Scientist: How does a small helical binder grip a site where aromatic and aliphatic side chains lie among charged ones? The target is a DUF1285 domain-containing protein from a Chloroflexota bacterium.

Target sequence: MDEKLQALVEGINRWRAHNITDYWVHVSYLGSELHRFGEHDLTFTQGKLWHLRAGEWHPLKKGSDFWLFSVPGAFAWTRDVLTKIAPQAGADPDAVTLRLNDEYGYVEYLRLEMGHRAGANFTFEVTRFGTGPHPDFDHERAEE

Starting binder: GRPATRQEMIDIINEFVYPEGEASEEEERRRAVLRLAYGFWLQYFASKKMTPEEIREFMRRLME

Co-folded model of the target and the binder:
């Protein structure tokens, strides 16, 4: 657990060192929270985090469910898993799998295995990443 | 007390992770994290045969 926390800190430091002002991610969530199941597109641009839903970009509130799929959100999520959730549930240290992106440091893969049933586990993965606004971001179609 | 029923487990979990009203950004973040593992909590409480009071205390500690 301490080694994964150290890796998380190093990932955060790497991310900050790049001074990225705009980015996008395509992410996958597999787990029991069905409202967030599947693939999602997020972009941080114009000082806001946006989520693509039904062809429109919607701003996300900090701390909302889909905010956790952003780069800062996934850092916060991973910290909570490592320091609170897994320890309080008595999970084996190997129940958490964490991979930070080698170049940019963002959470590329986070998996929690805490039981044999599929609903007891989740996997989060950033499958695509880029700097700048999402290629499909259209300010005219964004919620204001 | 007696172990919670499945519906009681669901009701208690929802009370903590889908409360009415607004909360601080930190509280909303923690609740969102807990919702991402919703199925685990349900399975965990059932396997431990926890009473409603034990479940509430467990959820309270997760929120801290």
């Amino acid at each position: 657990m301490d080694e994964k926390l150290q890796a998380l800190v190093e990932g955060i430091n790497r991310w900050r060192a790049h001074n990225i002002t705009d980015y996008w991610v395509h992410v996958s969530y597999l787990g029991s929270e069905l409202h967030r199941f599947g693939e999602h597109d997020l972009t941080f641009t114009q000082g806001k985090l946006w989520h693509l839903r039904a062809g429109e970009w919607h701003p996300l509130k900090k701390g909302s469910d889909f905010w956790l799929f952003s780069v800062p959100g996934a850092f916060a999520w991973t910290r909570d898993v490592l320091t609170k959730i897994a320890p309080q549930a008595g999970a084996d240290p190997d129940a958490v799998t964490l991979r930070l992106n080698d170049e940019y440091g963002y959470v590329e893969y986070l998996r929690l295995e805490m039981g044999h049933r599929a609903g007891a586990n989740f996997t989060f993965e950033v499958t695509r990443f880029g700097t700048g606004p999402h290629p499909d971001f259209d300010h005219e179609r964004a919620e204001e | 007390g007696r172990p919670a029923t499945r519906q009681e487990m669901i009701d208690i979990i929802n009370e903590f992770v889908y409360p009415e009203g607004e909360a601080s950004e930190e509280e909303e973040r923690r609740r969102a994290v807990l919702r991402l593992a919703y199925g685990f909590w349900l399975q965990y409480f059932a396997s431990k045969k926890m009473t409603p009071e034990e479940i509430r205390e467990f959820m309270r500690r997760l929120m801290e």

Colleague: It has to cover the oily surface without stranding charges. Nothing here has been made or assayed; structures and outcomes alike are computed.

Scientist: Take Arg30Asn+Val33Gln+Glu64Gln. On the binder's second helix, Arg30 pairs with target Asp80 and Val33 rests on target Leu68 and Trp77. Terminal Glu64 grazes target Lys84.

Colleague: The variant ranks far worse than the start, with no reliable pose. Losing a salt bridge or putting an amide against nonpolar surface could each be responsible.

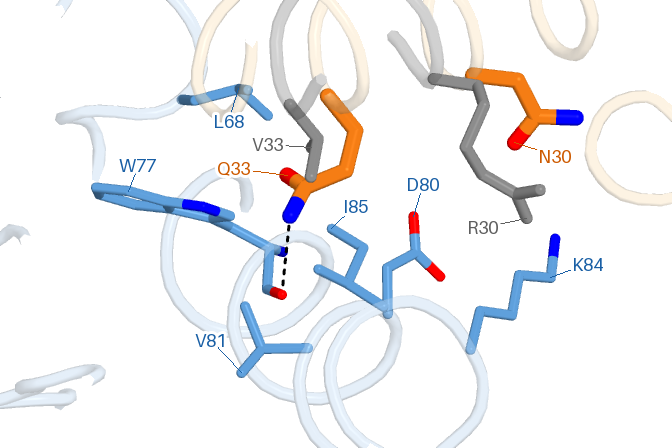
Val33Gln and Arg30Asn near target Leu68, Trp77 and Asp80, with old side chains gray, new ones orange and target residues blue. In every panel, a dashed line is a polar contact in that particular model; the text counts only contacts that most of the models share.

Scientist: What about Glu28Arg+Leu36Glu+Glu64Lys? Both glutamates are peripheral, while Leu36 nestles among target Tyr29, Leu68, Phe69 and Trp77.

Colleague: Predicted binding is greatly reduced, and the placement becomes uncertain. Burying a carboxylate among those rings is the likeliest cost, though it isn't isolated.

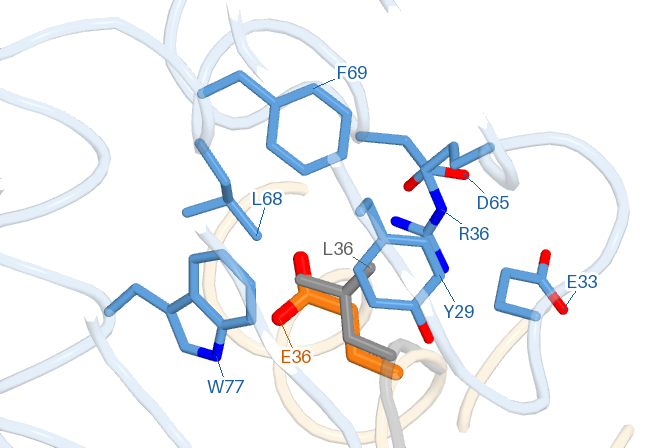
Leu36Glu overlaid on the earlier pose, among target Tyr29, Leu68, Phe69 and Trp77.

Scientist: And Gln43Lys? Gln43, further along that helix, lies against Arg117 and Ala120 in a target loop.

Colleague: It ranks worse, without a dependable pose. A positive charge near target Arg117 may be unwelcome in this setting.

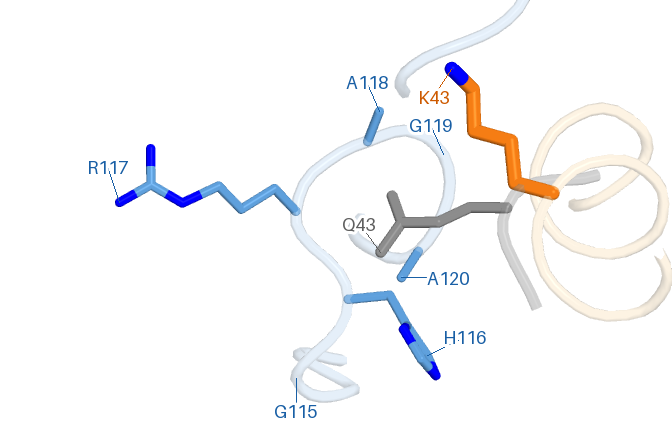
Gln43Lys beside target Arg117 and Ala120.

Scientist: Glu25Asp shortens a second-helix residue that only brushes target Lys62 and Gly63.

Colleague: The modelled interaction gets weaker and its geometry is unsettled. Aspartate favors helices less than glutamate does, but such faint contacts explain little.

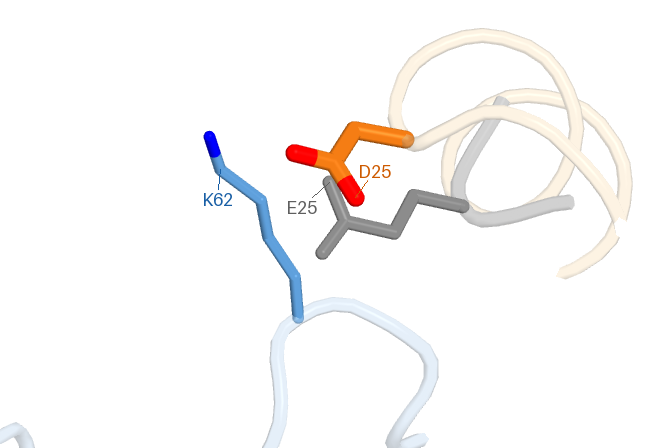
Glu25Asp near target Lys62.

Scientist: How about Arg61Ala, in the third helix? Arg61 leans on target Gln88 and makes a backbone hydrogen bond with target Lys84.

Colleague: That is inferior by the score. The backbone bond survives, but the Gln88 packing goes, as does binder Phe58's hydrogen bond to Gln88. The long side chain probably steadies this edge.

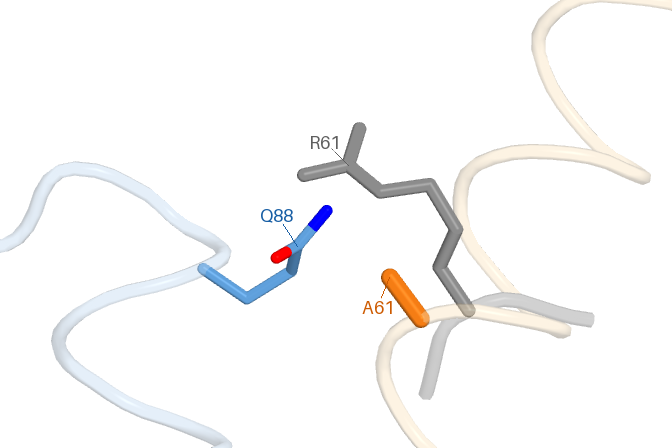
Arg61Ala beside target Gln88.

Scientist: Consider Phe40Met+Gln43Lys+Glu64Gln. Phe40, on the second helix, contacts target Ala89, Met114 and Ala120, with a backbone bond to Gly119. Gln43 meets the target loop, and Glu64 skims Lys84.

Colleague: Predicted binding is improved, and this becomes the running best. Met40 gives up Ala89 and Gly119 but reaches target Leu112, Asn121 and Phe122 and gains a backbone bond with Ser32. Binder Trp41 and Tyr44 now pack on target Met114, Lys43 rests on Ala120, and Gln64 makes a backbone bond with Lys84. Flexible methionine may fit deeper than a rigid ring, though no mutation can take sole credit.

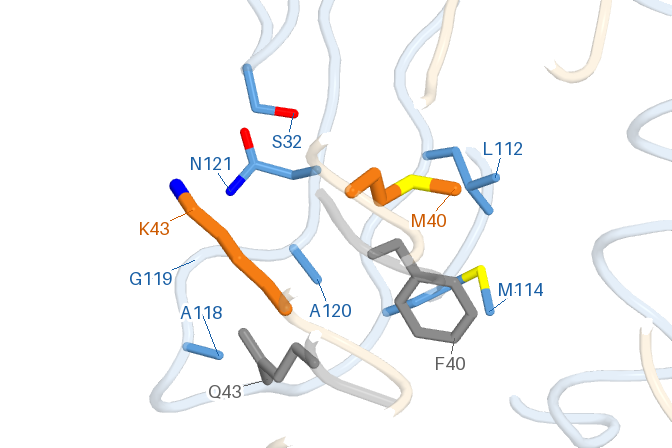
Phe40Met and Gln43Lys near target Leu112, Met114, Ala120 and Asn121.

Scientist: With those three carried forward, what does Val33Ile do? The valine still sits on target Leu68 and Trp77.

Colleague: It ranks far worse, and no convincing complex emerges. One extra carbon is enough, which suggests a very tight space.

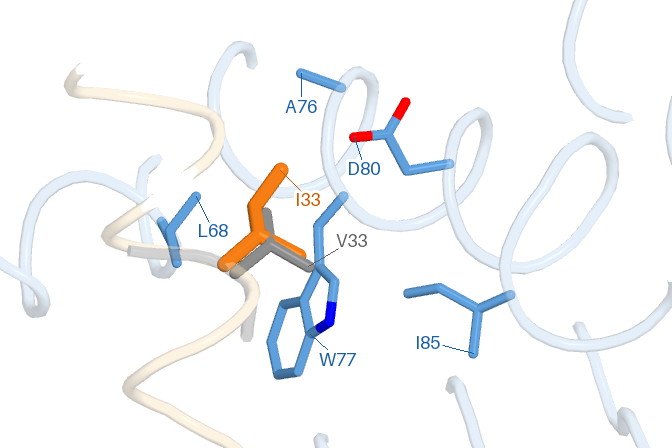
Val33Ile against target Leu68 and Trp77.

Scientist: Then Glu25Pro+Tyr38Glu+Lys43Ser? In the running best, Glu25 and Tyr38 have no lasting target contact, and Lys43 touches target Ala120.

Colleague: The modelled interaction gets much weaker, with no clear pose. Proline might disturb the helix and serine might miss Ala120, but the effects can't be separated.

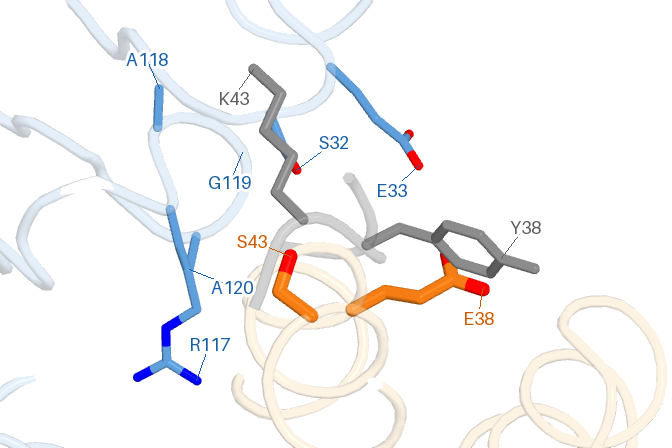
Lys43Ser and Tyr38Glu near target Ser32, Glu33 and Ala120.

Scientist: Take Ala32Leu+Tyr44His+Phe58Thr. Ala32 meets target Asp65 and Leu68, Tyr44 covers Met114, and third-helix Phe58 lies on Gln88.

Colleague: By the score it is far inferior, and its position is doubtful. Leucine could crowd a close approach, while the other mutations shrink aromatic surfaces.

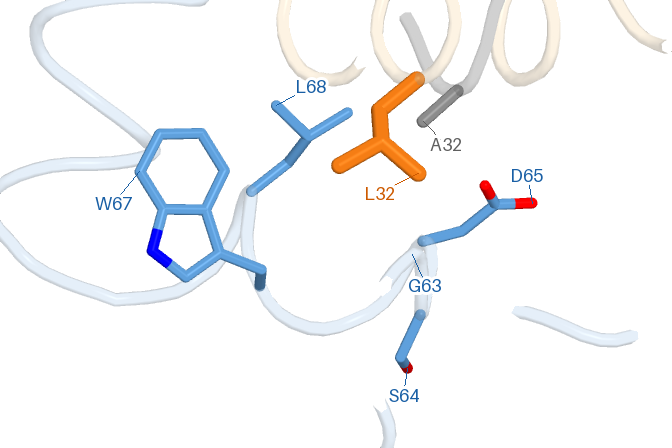
Ala32Leu near target Asp65, Trp67 and Leu68.

Scientist: What of Val33Phe+Gly39Glu+Lys43Leu? Val33 faces target Leu68 and Trp77, Gly39 grazes Ser32 and Glu33, and Lys43 meets Ala120.

Colleague: Predicted binding is sharply reduced, leaving no trustworthy pose. A ring probably overfills a space that rejects isoleucine, and the new glutamate may repel target Glu33.

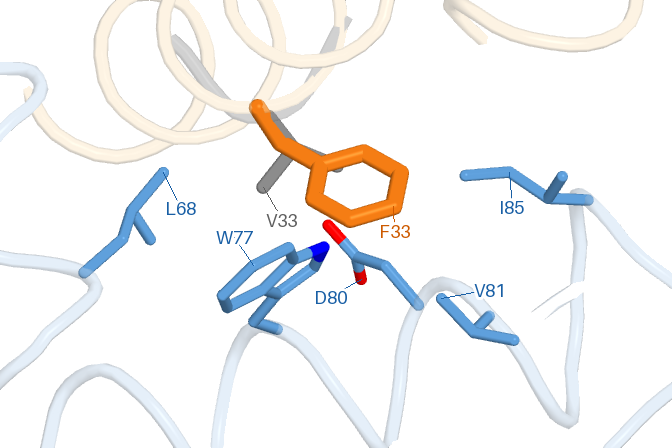
Val33Phe overlaid on the earlier pose, by target Leu68, Trp77 and Ile85.

Scientist: Ser47Thr adds a methyl group late in the second helix, where serine just reaches target Ala118.

Colleague: That ranks far worse, and the docking is uncertain. Branching near the backbone can strain a helix, but the contacts don't account for so large a drop.

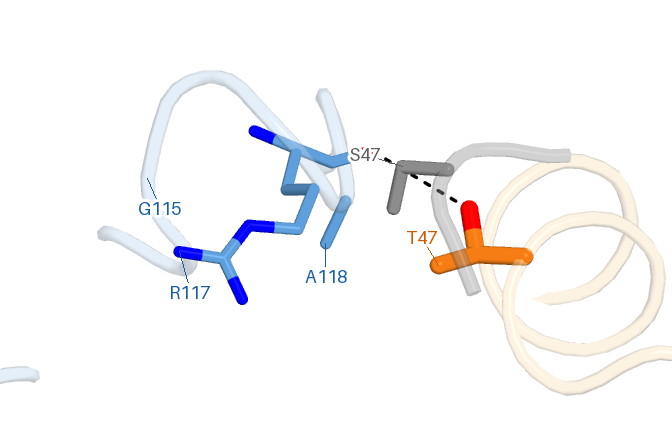
Ser47Thr near target Arg117 and Ala118.

Scientist: And Arg29Glu? Binder Arg29 lies on target Trp67 and forms a salt bridge with Asp80, close to Arg79.

Colleague: The modelled interaction gets far weaker, with no settled arrangement. Attraction to Asp80 presumably turns into repulsion, outweighing any help from Arg79.

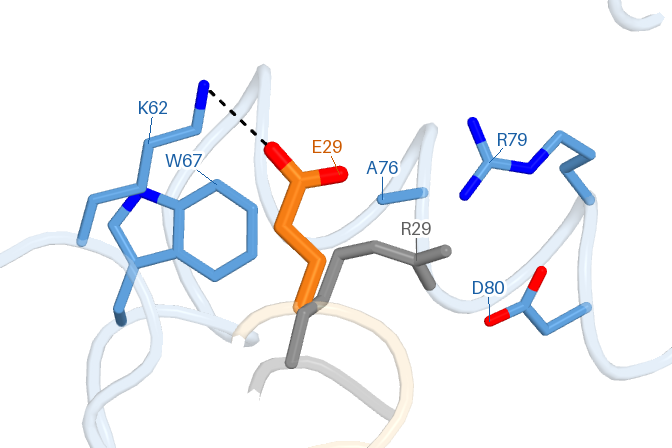
Arg29Glu near target Trp67, Arg79 and Asp80.

Scientist: Consider Met40Phe+Lys43Ala+Ser47Glu. Met40 reaches target Leu112, Met114 and Phe122, Lys43 touches Ala120, and Ser47 skims Ala118.

Colleague: It ranks worse. Ala43 and Glu47 contact target Arg117, but Phe40 resumes its old contacts, losing Leu112 and Phe122, and binder Trp41 and Tyr44 leave Met114. That supports methionine at position 40 without proving its role.

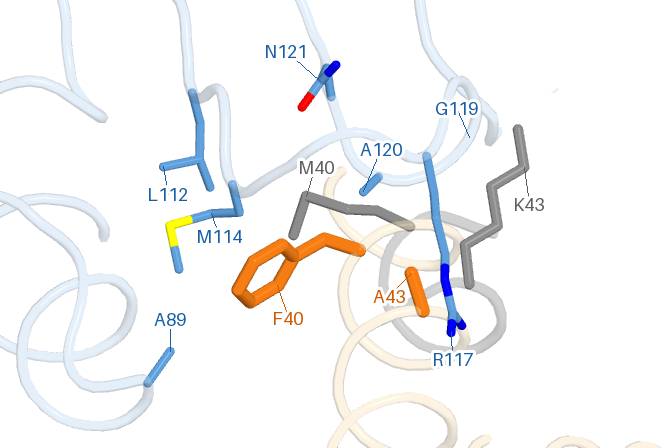
Met40Phe and Lys43Ala near target Leu112, Met114, Arg117 and Ala120.

Scientist: What about Arg29Tyr, replacing the arginine that touches target Trp67 and Asp80?

Colleague: Predicted binding is heavily reduced, and no pose is credible. Glutamate and tyrosine both forfeit the salt bridge, so the positive charge probably matters.

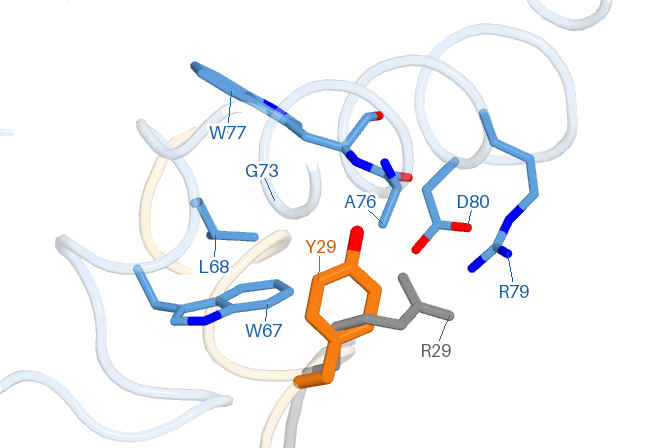
Arg29Tyr beside target Trp67 and Asp80.

Scientist: Leu62Asn changes a third-helix residue that packs against target Ile85 and Gln88.

Colleague: The variant is much inferior by the score and lacks a reliable placement. A small polar amide likely covers Ile85 poorly.

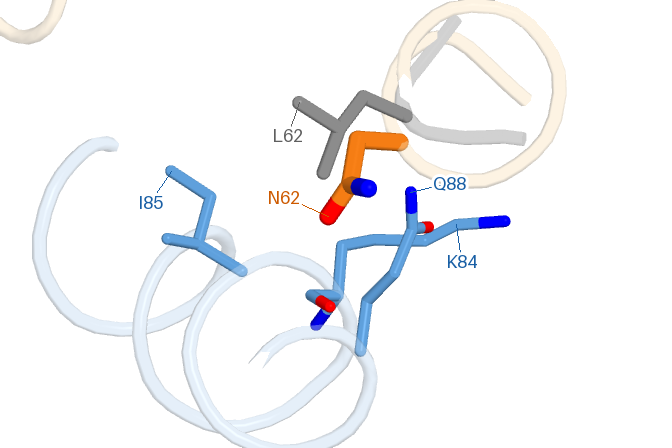
Leu62Asn overlaid on the earlier pose, by target Ile85 and Gln88.

Scientist: How about Leu36Met+Met40Lys+Trp41Val? Leu36 fills the target's aromatic patch, Met40 reaches Leu112 and Phe122, and Trp41 spans Ile85 and Met114.

Colleague: It ranks far worse, with the complex poorly defined. A buried lysine and the loss of tryptophan's broad ring are both plausible causes.

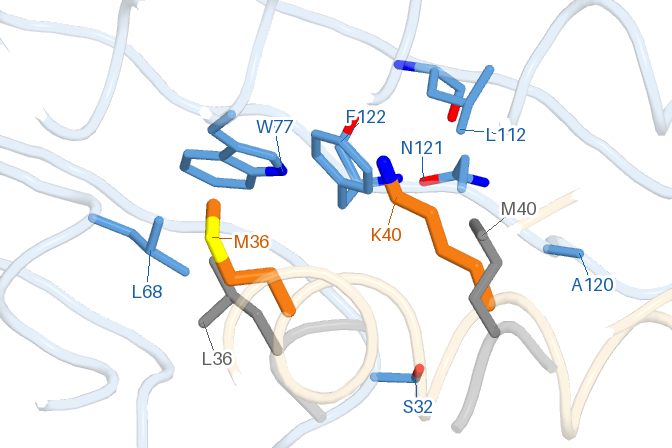
Leu36Met and Met40Lys overlaid on the earlier pose, near target Trp77, Leu112 and Phe122.

Scientist: Then Arg29Asp+Arg30Gln+Arg61Tyr? Arg29 and Arg30 both pair with target Asp80, and Arg61 rests on Gln88.

Colleague: The modelled interaction gets much weaker, and the pose is unreliable. Asp80 loses both partners and gains an acidic neighbor, which may suffice whatever the tyrosine does.

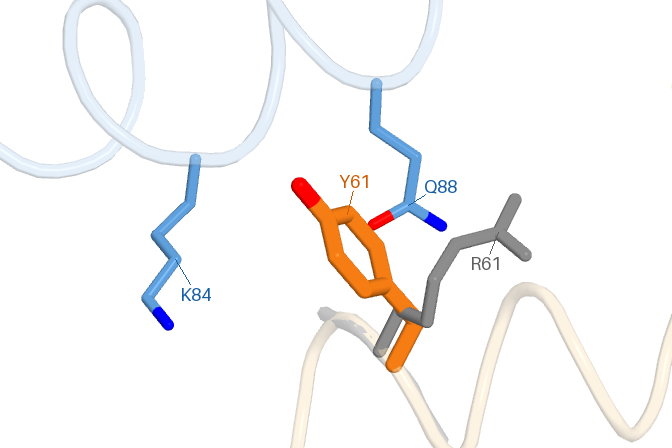
Arg61Tyr overlaid on the earlier pose, by target Lys84 and Gln88.

Scientist: Take Met40Gln+Tyr44Phe+Arg61Glu. Met40 sits by target Leu112 and Phe122, Tyr44 on Met114, and Arg61 on Gln88.

Colleague: Predicted binding is strongly reduced, with no firm pose. Glutamine resembles methionine in length but is polar, so it may suit that pocket badly. The other mutations could contribute.

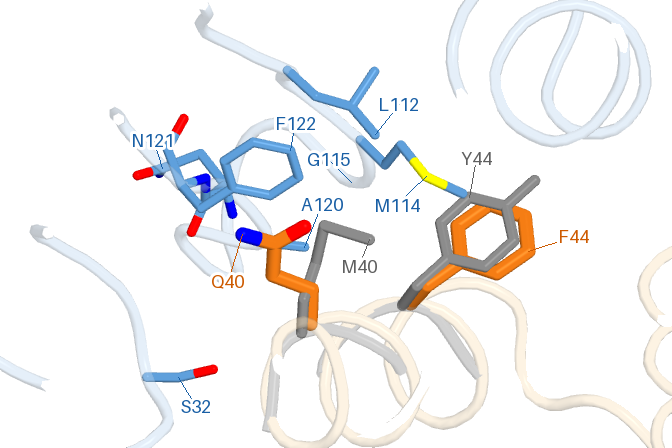
Met40Gln and Tyr44Phe overlaid on the earlier pose, near target Leu112, Met114 and Phe122.

Scientist: And Ala37Leu? Ala37, midway along the second helix, touches target Phe122.

Colleague: It ranks better and becomes the running best. Leucine keeps Phe122 and also reaches target Ile85, probably filling a hydrophobic gap that alanine leaves open.

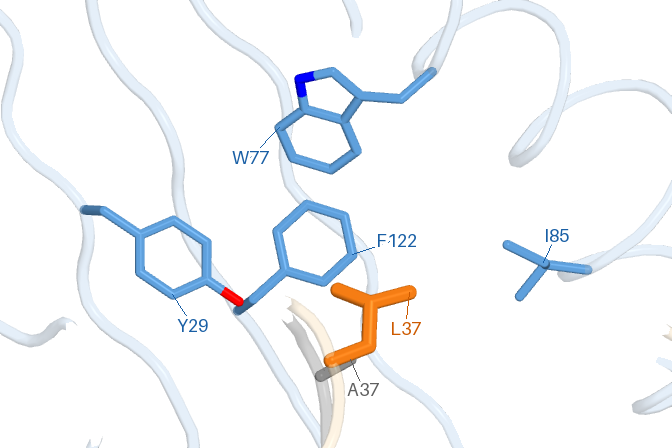
Ala37Leu near target Ile85 and Phe122.

Scientist: Which design comes out best overall?

Colleague: The one carrying Ala37Leu+Phe40Met+Gln43Lys+Glu64Gln. It ranks far better than the start, and its interface is predicted with confidence.

Final binder: GRPATRQEMIDIINEFVYPEGEASEEEERRRAVLRLLYGMWLKYFASKKMTPEEIREFMRRLMQ

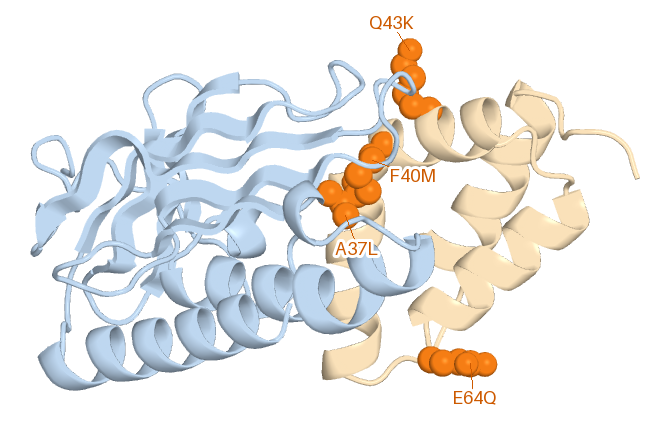
The final complex, with the target pale blue, the binder pale orange and the mutated side chains as orange spheres.

Scientist: So what does this target want from a binder?

Colleague: The predictions favor a closely fitted nonpolar face on the second helix: small Val33 against target Leu68 and Trp77, Leu36 in the aromatic patch, Leu37 between Ile85 and Phe122, and flexible Met40 reaching Leu112. Binder Trp41 and Tyr44 cover target Met114. At the rim, binder Arg29 and Arg30 supply positive charge for target Asp80, while Phe58, Arg61 and Leu62 give the third helix long or bulky side chains against target Gln88.

They disfavor extra bulk at binder position 33, threonine at 47, aspartate at 25, and losing Arg29, Arg61 or Leu62. Polar residues at 36 and 40 also look unsuitable, although that evidence comes only from combined mutations.